The target is a Flavobacterium toxin of the RelE/ParE family, part of a type II toxin-antitoxin system. Its site is a helical surface, with an adjoining strand, that mixes hydrophobic and charged side chains. The binder is a nanobody, numbered sequentially along its chain. All structures and outcomes here are computed predictions, with no experiment behind them.

Target sequence: MIIYELSRLSKLDLEEIWVWTLDNFSINQADYYIENLIYKIEEHCKHLDNKIVVEQHFLDYKYVLYQSHYIFYLKTSENKISIVRVLHQNRNITRILKNHS

Starting nanobody: QVQLQESGGGLVQAGGSLRLSCAASGRTGILRSLGWFRQAPGKEREFVAAIRKRDGSTNYADSVKGRFTISRDNAKNTVYLQMNSLKPEDTAVYYCAASIGSRLRYYADYWGQGTQVTVSS

Predicted complex (target, then binder):
């Protein structure tokens, strides 16, 4: 079974997404967006475990896309991935990820 | 930031009951699961119970099933653990735990400081 862990920065990213969505839409939309973003991560872990997905790469990171956000991750062991960042597609992702390392 | 604060621990005789509370504060809106783990002296921390925000579904460790009940007050961002028919083996530090995801049984994103429960024979 492949599991995931959220990095400190990715937890902050998710908090910001929730707050932004709440401020611009509604609590129901904010909850919905976070729940489905997390489901995307969980689904991806299952696909990795069953070896039915081709992983996408950007710089030294792997990623999946949910709606307007890239979910960047790294494999940290045979059965674990770390969610490094969750970034809106309109951000300067290259600069953010280069400064991450 | 999310902070978790436990309360309700104490000393109780075997066969007795206690109710633990955990108040979540801060950016709690992102939490999808809340629950309890425990750690007895010299043992690894173990899962006790969890409740999901989405559908209110609950999950229990086999060792507490039928004796412990987890519930949630969404308005207060508080989770409760009703512990009945307590045994000396239930003696541990009980930790409130929370996850942004729905997989609290396997890992937690946030932890409380713990509250001691001691069950005497």
């Amino acid at each position: 079974m492949i599991i995931y862990e959220l990095s400190r920065l990715s937890k902050l990213d998710l908090e910001e997404i929730w707050v932004w969505t709440l401020d611009n839409f509604s609590i129901n939309q904010a909850d919905y967006y976070i729940e489905n973003l997390i489901y995307k991560i969980e689904e991806h872990c299952k696909h990795l475990d069953n070896k039915i997905v081709v992983e996408q790469h950007f710089l030294d990171y792997k990623y999946v896309l949910y709606q307007s956000h890239y979910i960047f991750y790294l494999k940290t062991s045979e059965n674990k991935i770390s969610i490094v960042r969750v970034l809106h597609q309109n951000r300067n992702i290259t600069r953010i990820l280069k400064n991450h390392s | 930031q999310v902070q978790l604060q436990e309360s309700g621990g104490g000393l109780v005789q075997a066969g007795g009951s206690l109710r633990l509370s955990c108040a979540a504060s801060g950016r709690t809106g992102i939490l999808r699961s809340l629950g309890w783990f425990r750690q007895a002296p010299g043992k690894e921390r173990e899962f006790v119970a969890a409740i999901r925000k989405r559908d209110g579904s609950t999950n229990y460790a086999d060792s507490v099933k039928g004796r412990f009940t987890i519930s949630r007050d969404n308005a207060k961002n508080t989770v409760y653990l009703q512990m009945n028919s307590l045994k000396p083996e239930d003696t541990a530090v009980y930790y409130c735990a929370a996850s942004i995801g729905s997989r609290l049984r396997y890992y937690a994103d946030y932890w409380g400081q713990g509250t001691q429960v001691t069950v005497s024979s």

Initially, CDR1 lies against the target's Glu15, Trp18, Asp31 and Glu35, while CDR3 covers its Tyr4, Leu6, Lys11, Leu14, Ile38 and Glu42. Each round makes substitutions in the template, the best nanobody so far, and is compared with it.

The first round, R52S/G101T/R103V, lowers predicted affinity and yields no reliable pose. In the template, CDR2's Arg52 has no steady contact, while in CDR3 Gly101 grazes the target's Tyr4 and Ile38 and Arg103 rests on its Glu42. Crowding at 101 could be responsible, but the three effects cannot be separated.

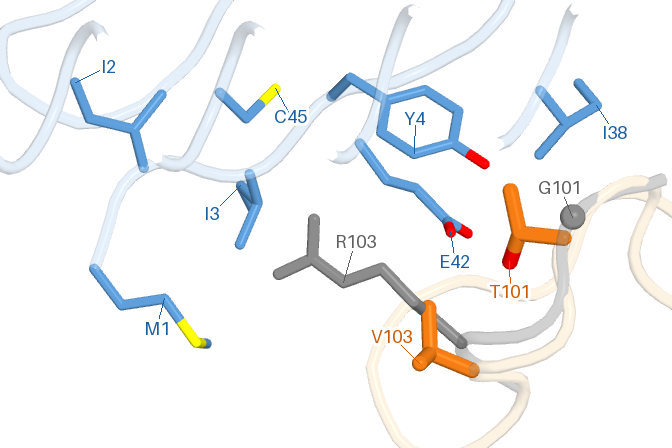
R103V and G101T overlaid on the earlier pose near target Tyr4, Ile38 and Glu42, with old side chains gray, new ones orange and target residues blue. The close-ups each come from a single predicted structure, whose polar contacts are dashed; the text counts only contacts that most of the models share.

With S99K, in CDR3, predicted affinity holds about steady. Serine makes no lasting contact, and lysine only brushes the target's Tyr4. The binder's Tyr107 shifts from Tyr4 to Ile3, its Lys53 loses a salt bridge to Asp31, and its Arg103 leaves Glu42. The template is unchanged.

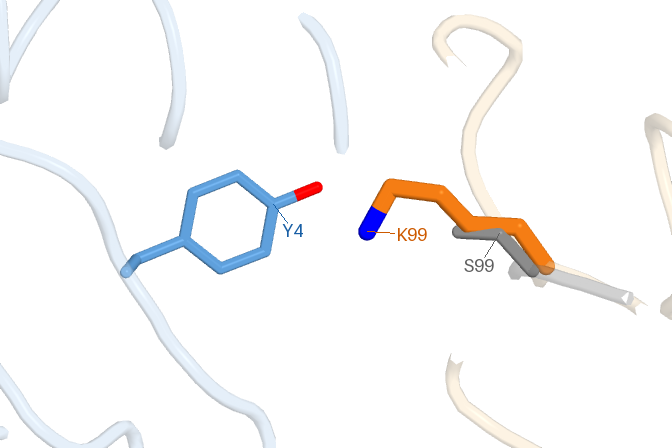
S99K beside target Tyr4.

Y107E makes predicted affinity fall, and the binder's placement becomes uncertain. This CDR3 tyrosine packs against the target's Tyr4, and a charged glutamate is probably a poor replacement for its ring.

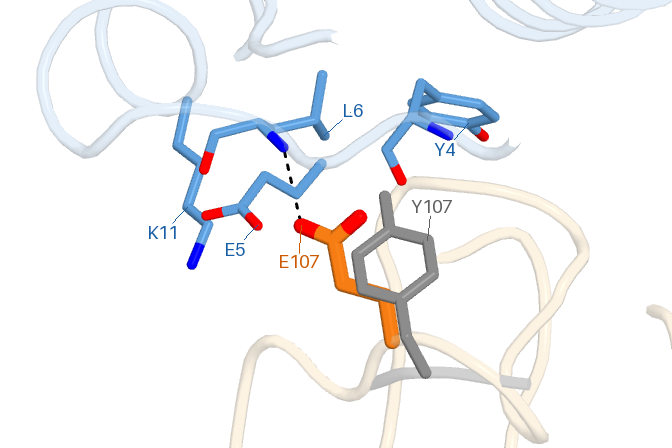
Y107E with target Tyr4, Leu6 and Lys11.

R27T raises predicted affinity sharply and becomes the template. In CDR1, arginine lies on the target's Glu15 and Val19, forming a salt bridge with Glu15. Threonine hydrogen-bonds to that glutamate and packs against it and Trp18, while the binder's Ile30 gains the target's Leu14. The shorter side chain may let the loop settle more snugly, outweighing the lost salt bridge and the polar contacts also lost by the binder's Gly29, Lys53 and Ser102.

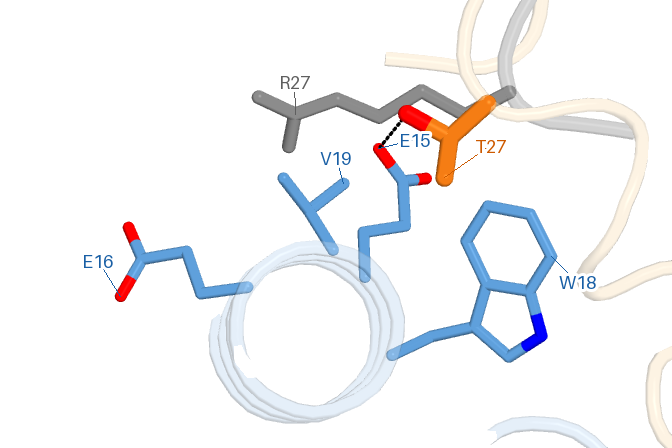
R27T with target Glu15, Trp18 and Val19.

Under I30R/R103N/D109Y, predicted affinity falls steeply, with no dependable pose. Arginine puts a charge where Ile30 meets the target's Leu14, Glu15 and Trp18, a plausible cause. However, the round also replaces Asp109, whose backbone hydrogen-bonds to the target's Lys11, and Arg103, now only marginally in contact.

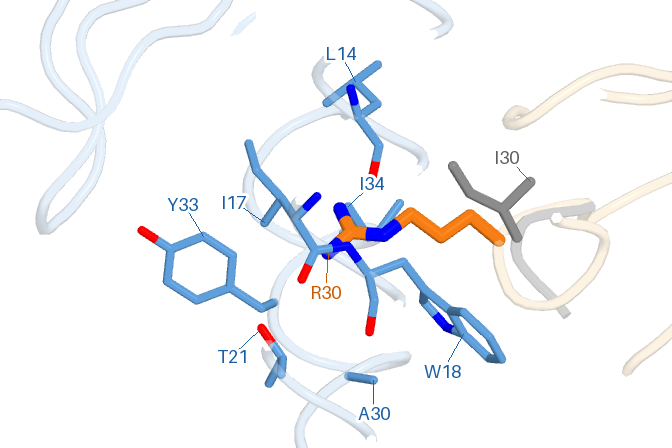
I30R overlaid on the earlier pose near target Leu14, Trp18 and Ile34.

T27R/G101W/Y110Q also brings a large fall in predicted affinity and an unresolved complex. It undoes the favorable threonine, adds bulk where Gly101 skims the target's Ile38, and removes CDR3's Tyr110, which packs on the target's Lys11 and hydrogen-bonds to Glu15. Any of these could contribute.

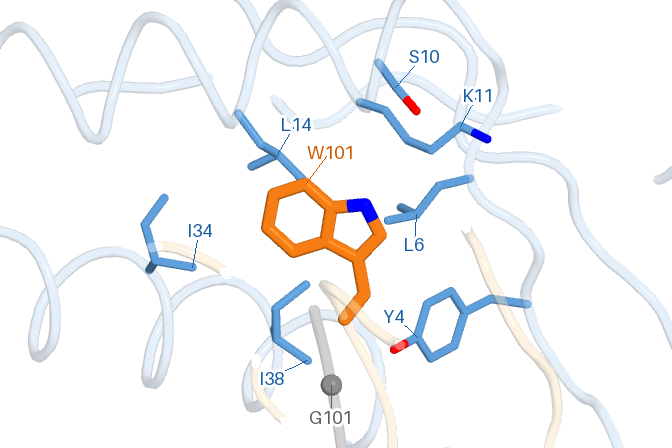
G101W overlaid on the earlier pose near target Leu6, Leu14 and Ile38.

Predicted affinity for R32Y/R54I/Y110W drops a long way, and no convincing pose emerges. Two arginines that pair with target acids disappear together: Arg32 in CDR1, with Asp31 and Glu35, and Arg54 in CDR2, with Glu35. Tryptophan at 110 also lacks the tyrosine hydroxyl.

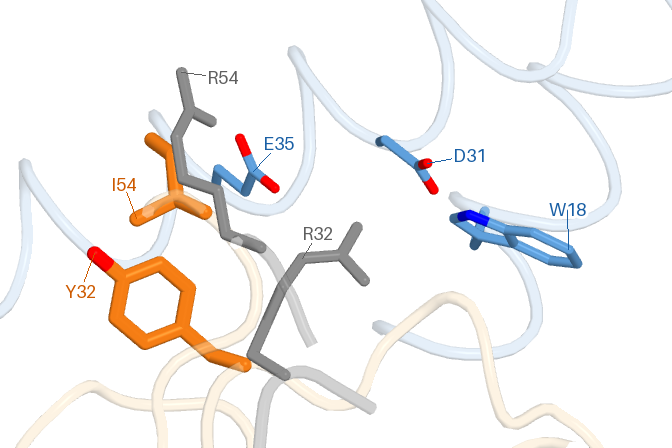
R32Y and R54I with target Trp18, Asp31 and Glu35.

T27Y/I30W/R103N sends predicted affinity far down, again without a trustworthy pose. Two large rings replace the compact Thr27 and Ile30, both packed against the target's Glu15 and Trp18. Overcrowding is a reasonable guess, though the change at 103 is not tested separately.

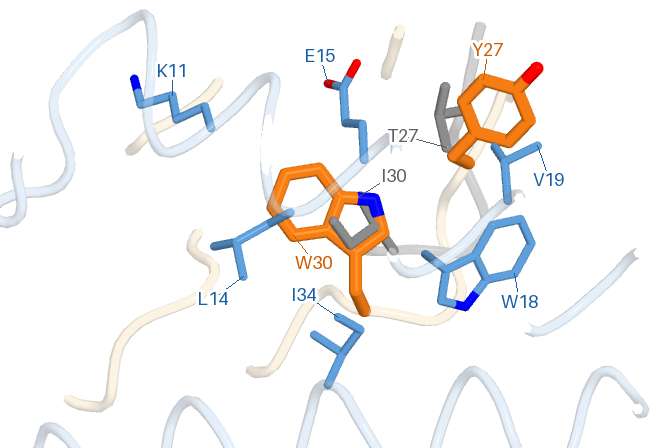
I30W and T27Y with target Leu14, Glu15 and Trp18.

On its own, R32Y lowers predicted affinity. The salt bridges to the target's Asp31 and Glu35 vanish, and tyrosine finds no steady partner in this setting. New packing of the binder's Arg103 on the target's Tyr4 apparently does not compensate.

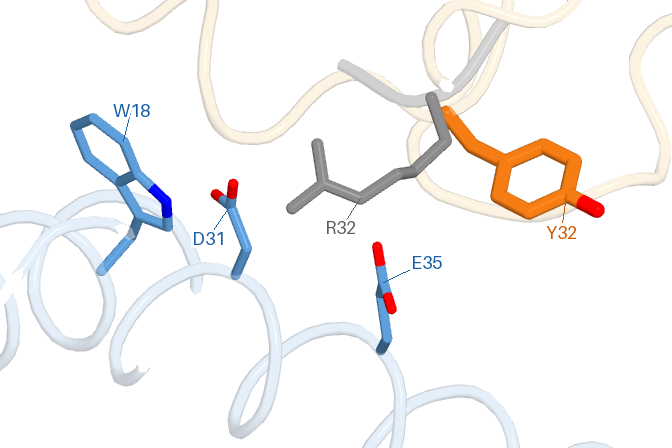
R32Y with target Asp31 and Glu35.

I30N causes predicted affinity to fall heavily and leaves the pose undetermined. Asparagine is close to isoleucine in size but polar, which suggests that the patch around the target's Leu14 and Trp18 needs a hydrophobic partner.

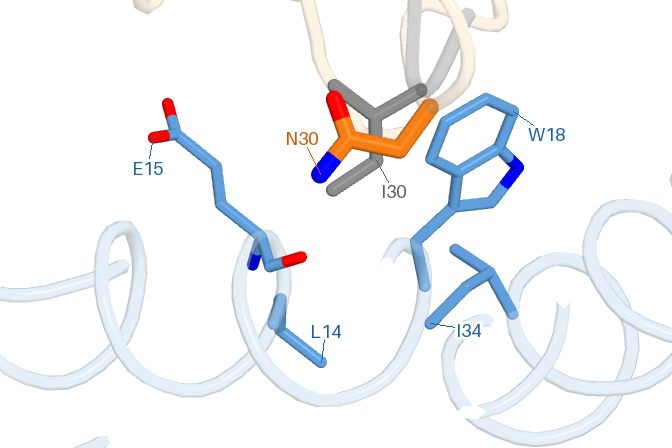
I30N with target Leu14, Glu15, Trp18 and Ile34.

With R32Y/Y106D/D109N, predicted affinity rises, and all three substitutions enter the template. Tyr32 gives up the arginine's salt bridges but this time packs on the target's Glu35. Asn109 keeps the backbone hydrogen bond to the target's Lys11 and adds packing on Leu6, perhaps because a neutral amide sits more easily beside leucine. CDR3 position 106 has no steady contact before or after. Elsewhere, the binder's Lys53 regains the target's Asp31, and its Ser102 and Tyr107 engage Glu42. Since R32Y alone is unfavorable, the gain appears to need one or both CDR3 changes.

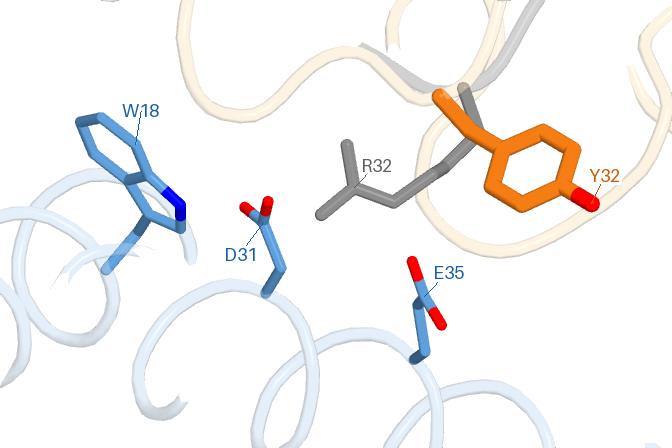
R32Y with target Trp18, Asp31 and Glu35.

G101R/S102G/Y107L produces a steep fall in predicted affinity, with no credible placement. It removes Ser102's hydrogen bond to the target's Glu42 and Tyr107's ring from Ile3, Tyr4 and Glu42. It also puts a long side chain where Gly101 grazes the target's Glu35 and Ile38, so several causes are possible.

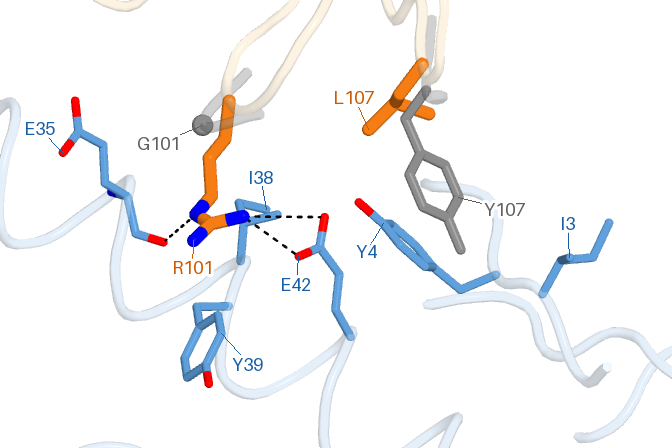
G101R and Y107L with target Tyr4, Glu35, Ile38 and Glu42.

For G29Y/Y32W/S102Q, predicted affinity is much lower and the pose is in doubt. All three side chains grow: Gly29 just reaches the target's Trp18 and Asp31, Tyr32 rests on Glu35, and Ser102 bonds to Glu42. The interface may lack room for them.

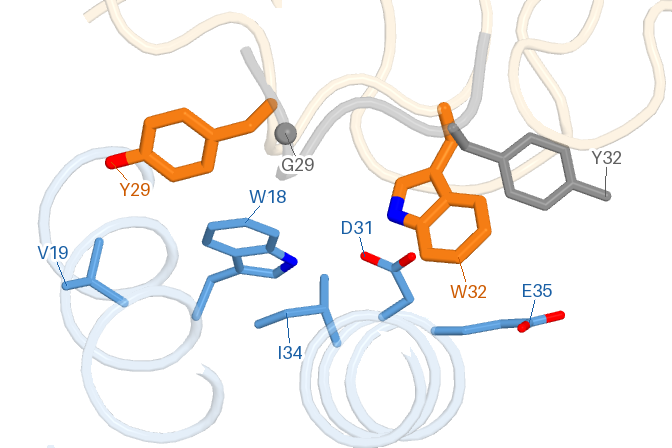
G29Y and Y32W with target Trp18, Asp31 and Glu35.

G29A/Y107T/Y110I cuts predicted affinity severely, and the binder adopts a different pose. Ala29 packs on the target's Ile34, but neither Thr107 nor Ile110 holds a steady contact. Losing both tyrosines, one against the target's strand and one against its Lys11 and Glu15, likely outweighs that small addition.

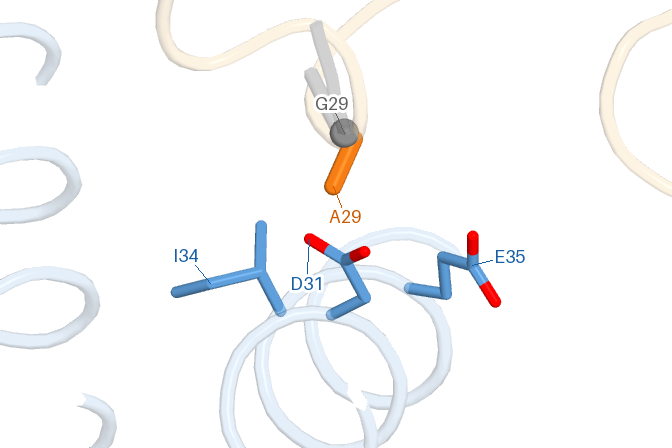
G29A near target Asp31, Ile34 and Glu35, with the old binder overlaid on the new pose.

Predicted affinity falls sharply with I30T/G101N/S102K, which cannot be placed reliably. Threonine offers less hydrophobic surface than Ile30, which now touches the target's Ile34 as well as Leu14, Glu15 and Trp18. That fits the I30N result, although enlarging Gly101 and replacing the hydrogen-bonding Ser102 may also matter.

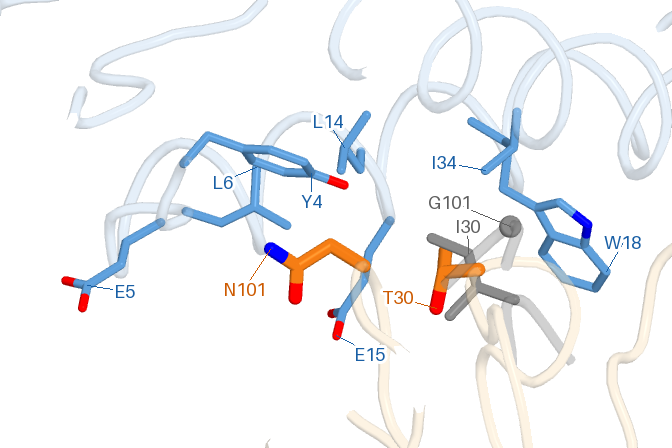
I30T and G101N with target Leu6, Leu14, Trp18 and Ile34.

S99K, on the current template, leaves predicted affinity essentially level and is not adopted. Where serine has no steady partner, lysine now hydrogen-bonds to the target's Tyr4 and forms a salt bridge with Glu42. The binder's Tyr107 loses its packing on Glu42, so the changes may cancel.

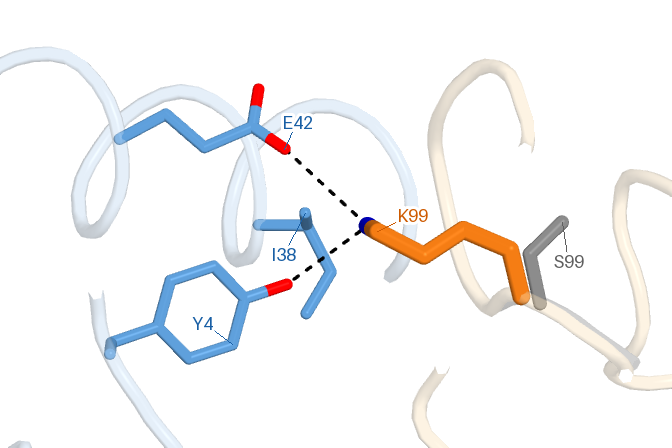
S99K with target Tyr4, Ile38 and Glu42.

S99K/I100L/R103D lifts predicted affinity and becomes the template. Lys99 forms a salt bridge with the target's Glu42, Leu100 packs on Ile38 as isoleucine does, and position 103 has no steady contact either way. The binder's Arg54 loses its bridge to the target's Glu35, and its Tyr107 leaves Glu42. As S99K alone is neutral, I100L or R103D presumably contributes, but the contacts do not show how.

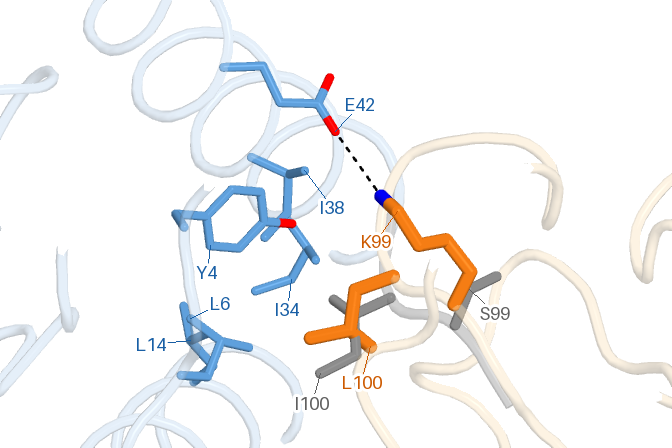
I100L and S99K with target Tyr4, Ile38 and Glu42.

Y110W brings a large fall in predicted affinity. Tryptophan still packs on the target's Lys11 but loses the hydrogen bond to Glu15, and a new bond from the binder's Thr27 to that glutamate does not rescue it. Tyrosine's hydroxyl and slimmer ring both plausibly matter.

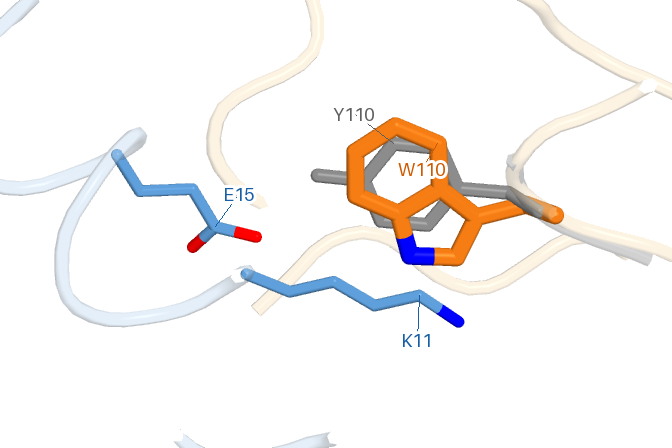
Y110W with target Lys11 and Glu15.

The best design carries R27T/R32Y/S99K/I100L/R103D/Y106D/D109N. Its predicted affinity is far above that of the starting nanobody, and its interface is modelled with confidence.

Final nanobody: QVQLQESGGGLVQAGGSLRLSCAASGTTGILYSLGWFRQAPGKEREFVAAIRKRDGSTNYADSVKGRFTISRDNAKNTVYLQMNSLKPEDTAVYYCAAKLGSDLRDYANYWGQGTQVTVSS

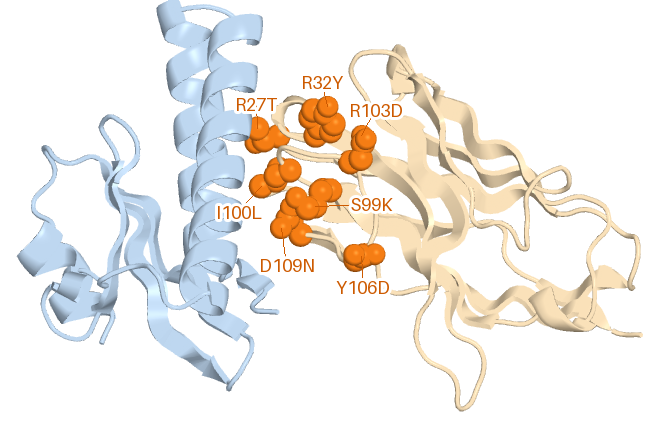
The final complex, with the target pale blue, the binder pale orange and side chains that differ from the start as orange spheres.

The predictions favor a compact CDR1, with threonine at 27 against the target's Glu15 and Trp18, and hydrophobic isoleucine at 30 against its Leu14, Trp18 and Ile34. In CDR3 they favor tyrosine at 110, spanning the target's Lys11 and Glu15, and tyrosine at 107, on its Tyr4. These positions have the clearest support, from single substitutions.

The remaining preferences come from combinations: in the binder, an aliphatic residue at 100 on the target's Ile38, asparagine at 109 by its Tyr4, Leu6 and Lys11, tyrosine at 32 on its Glu35, and lysine at 99 facing its Glu42. The binder's unchanged Lys53 pairs with the target's Asp31. A salt bridge alone is no guarantee of higher predicted affinity.

The predictions argue against a polar residue at binder position 30, glutamate at 107, tryptophan at 110, and R32Y without its accompanying changes. Every variant that replaces the binder's Gly29, Gly101 or Ser102 also fares worse, but always alongside other substitutions, so keeping those residues small is only a precaution.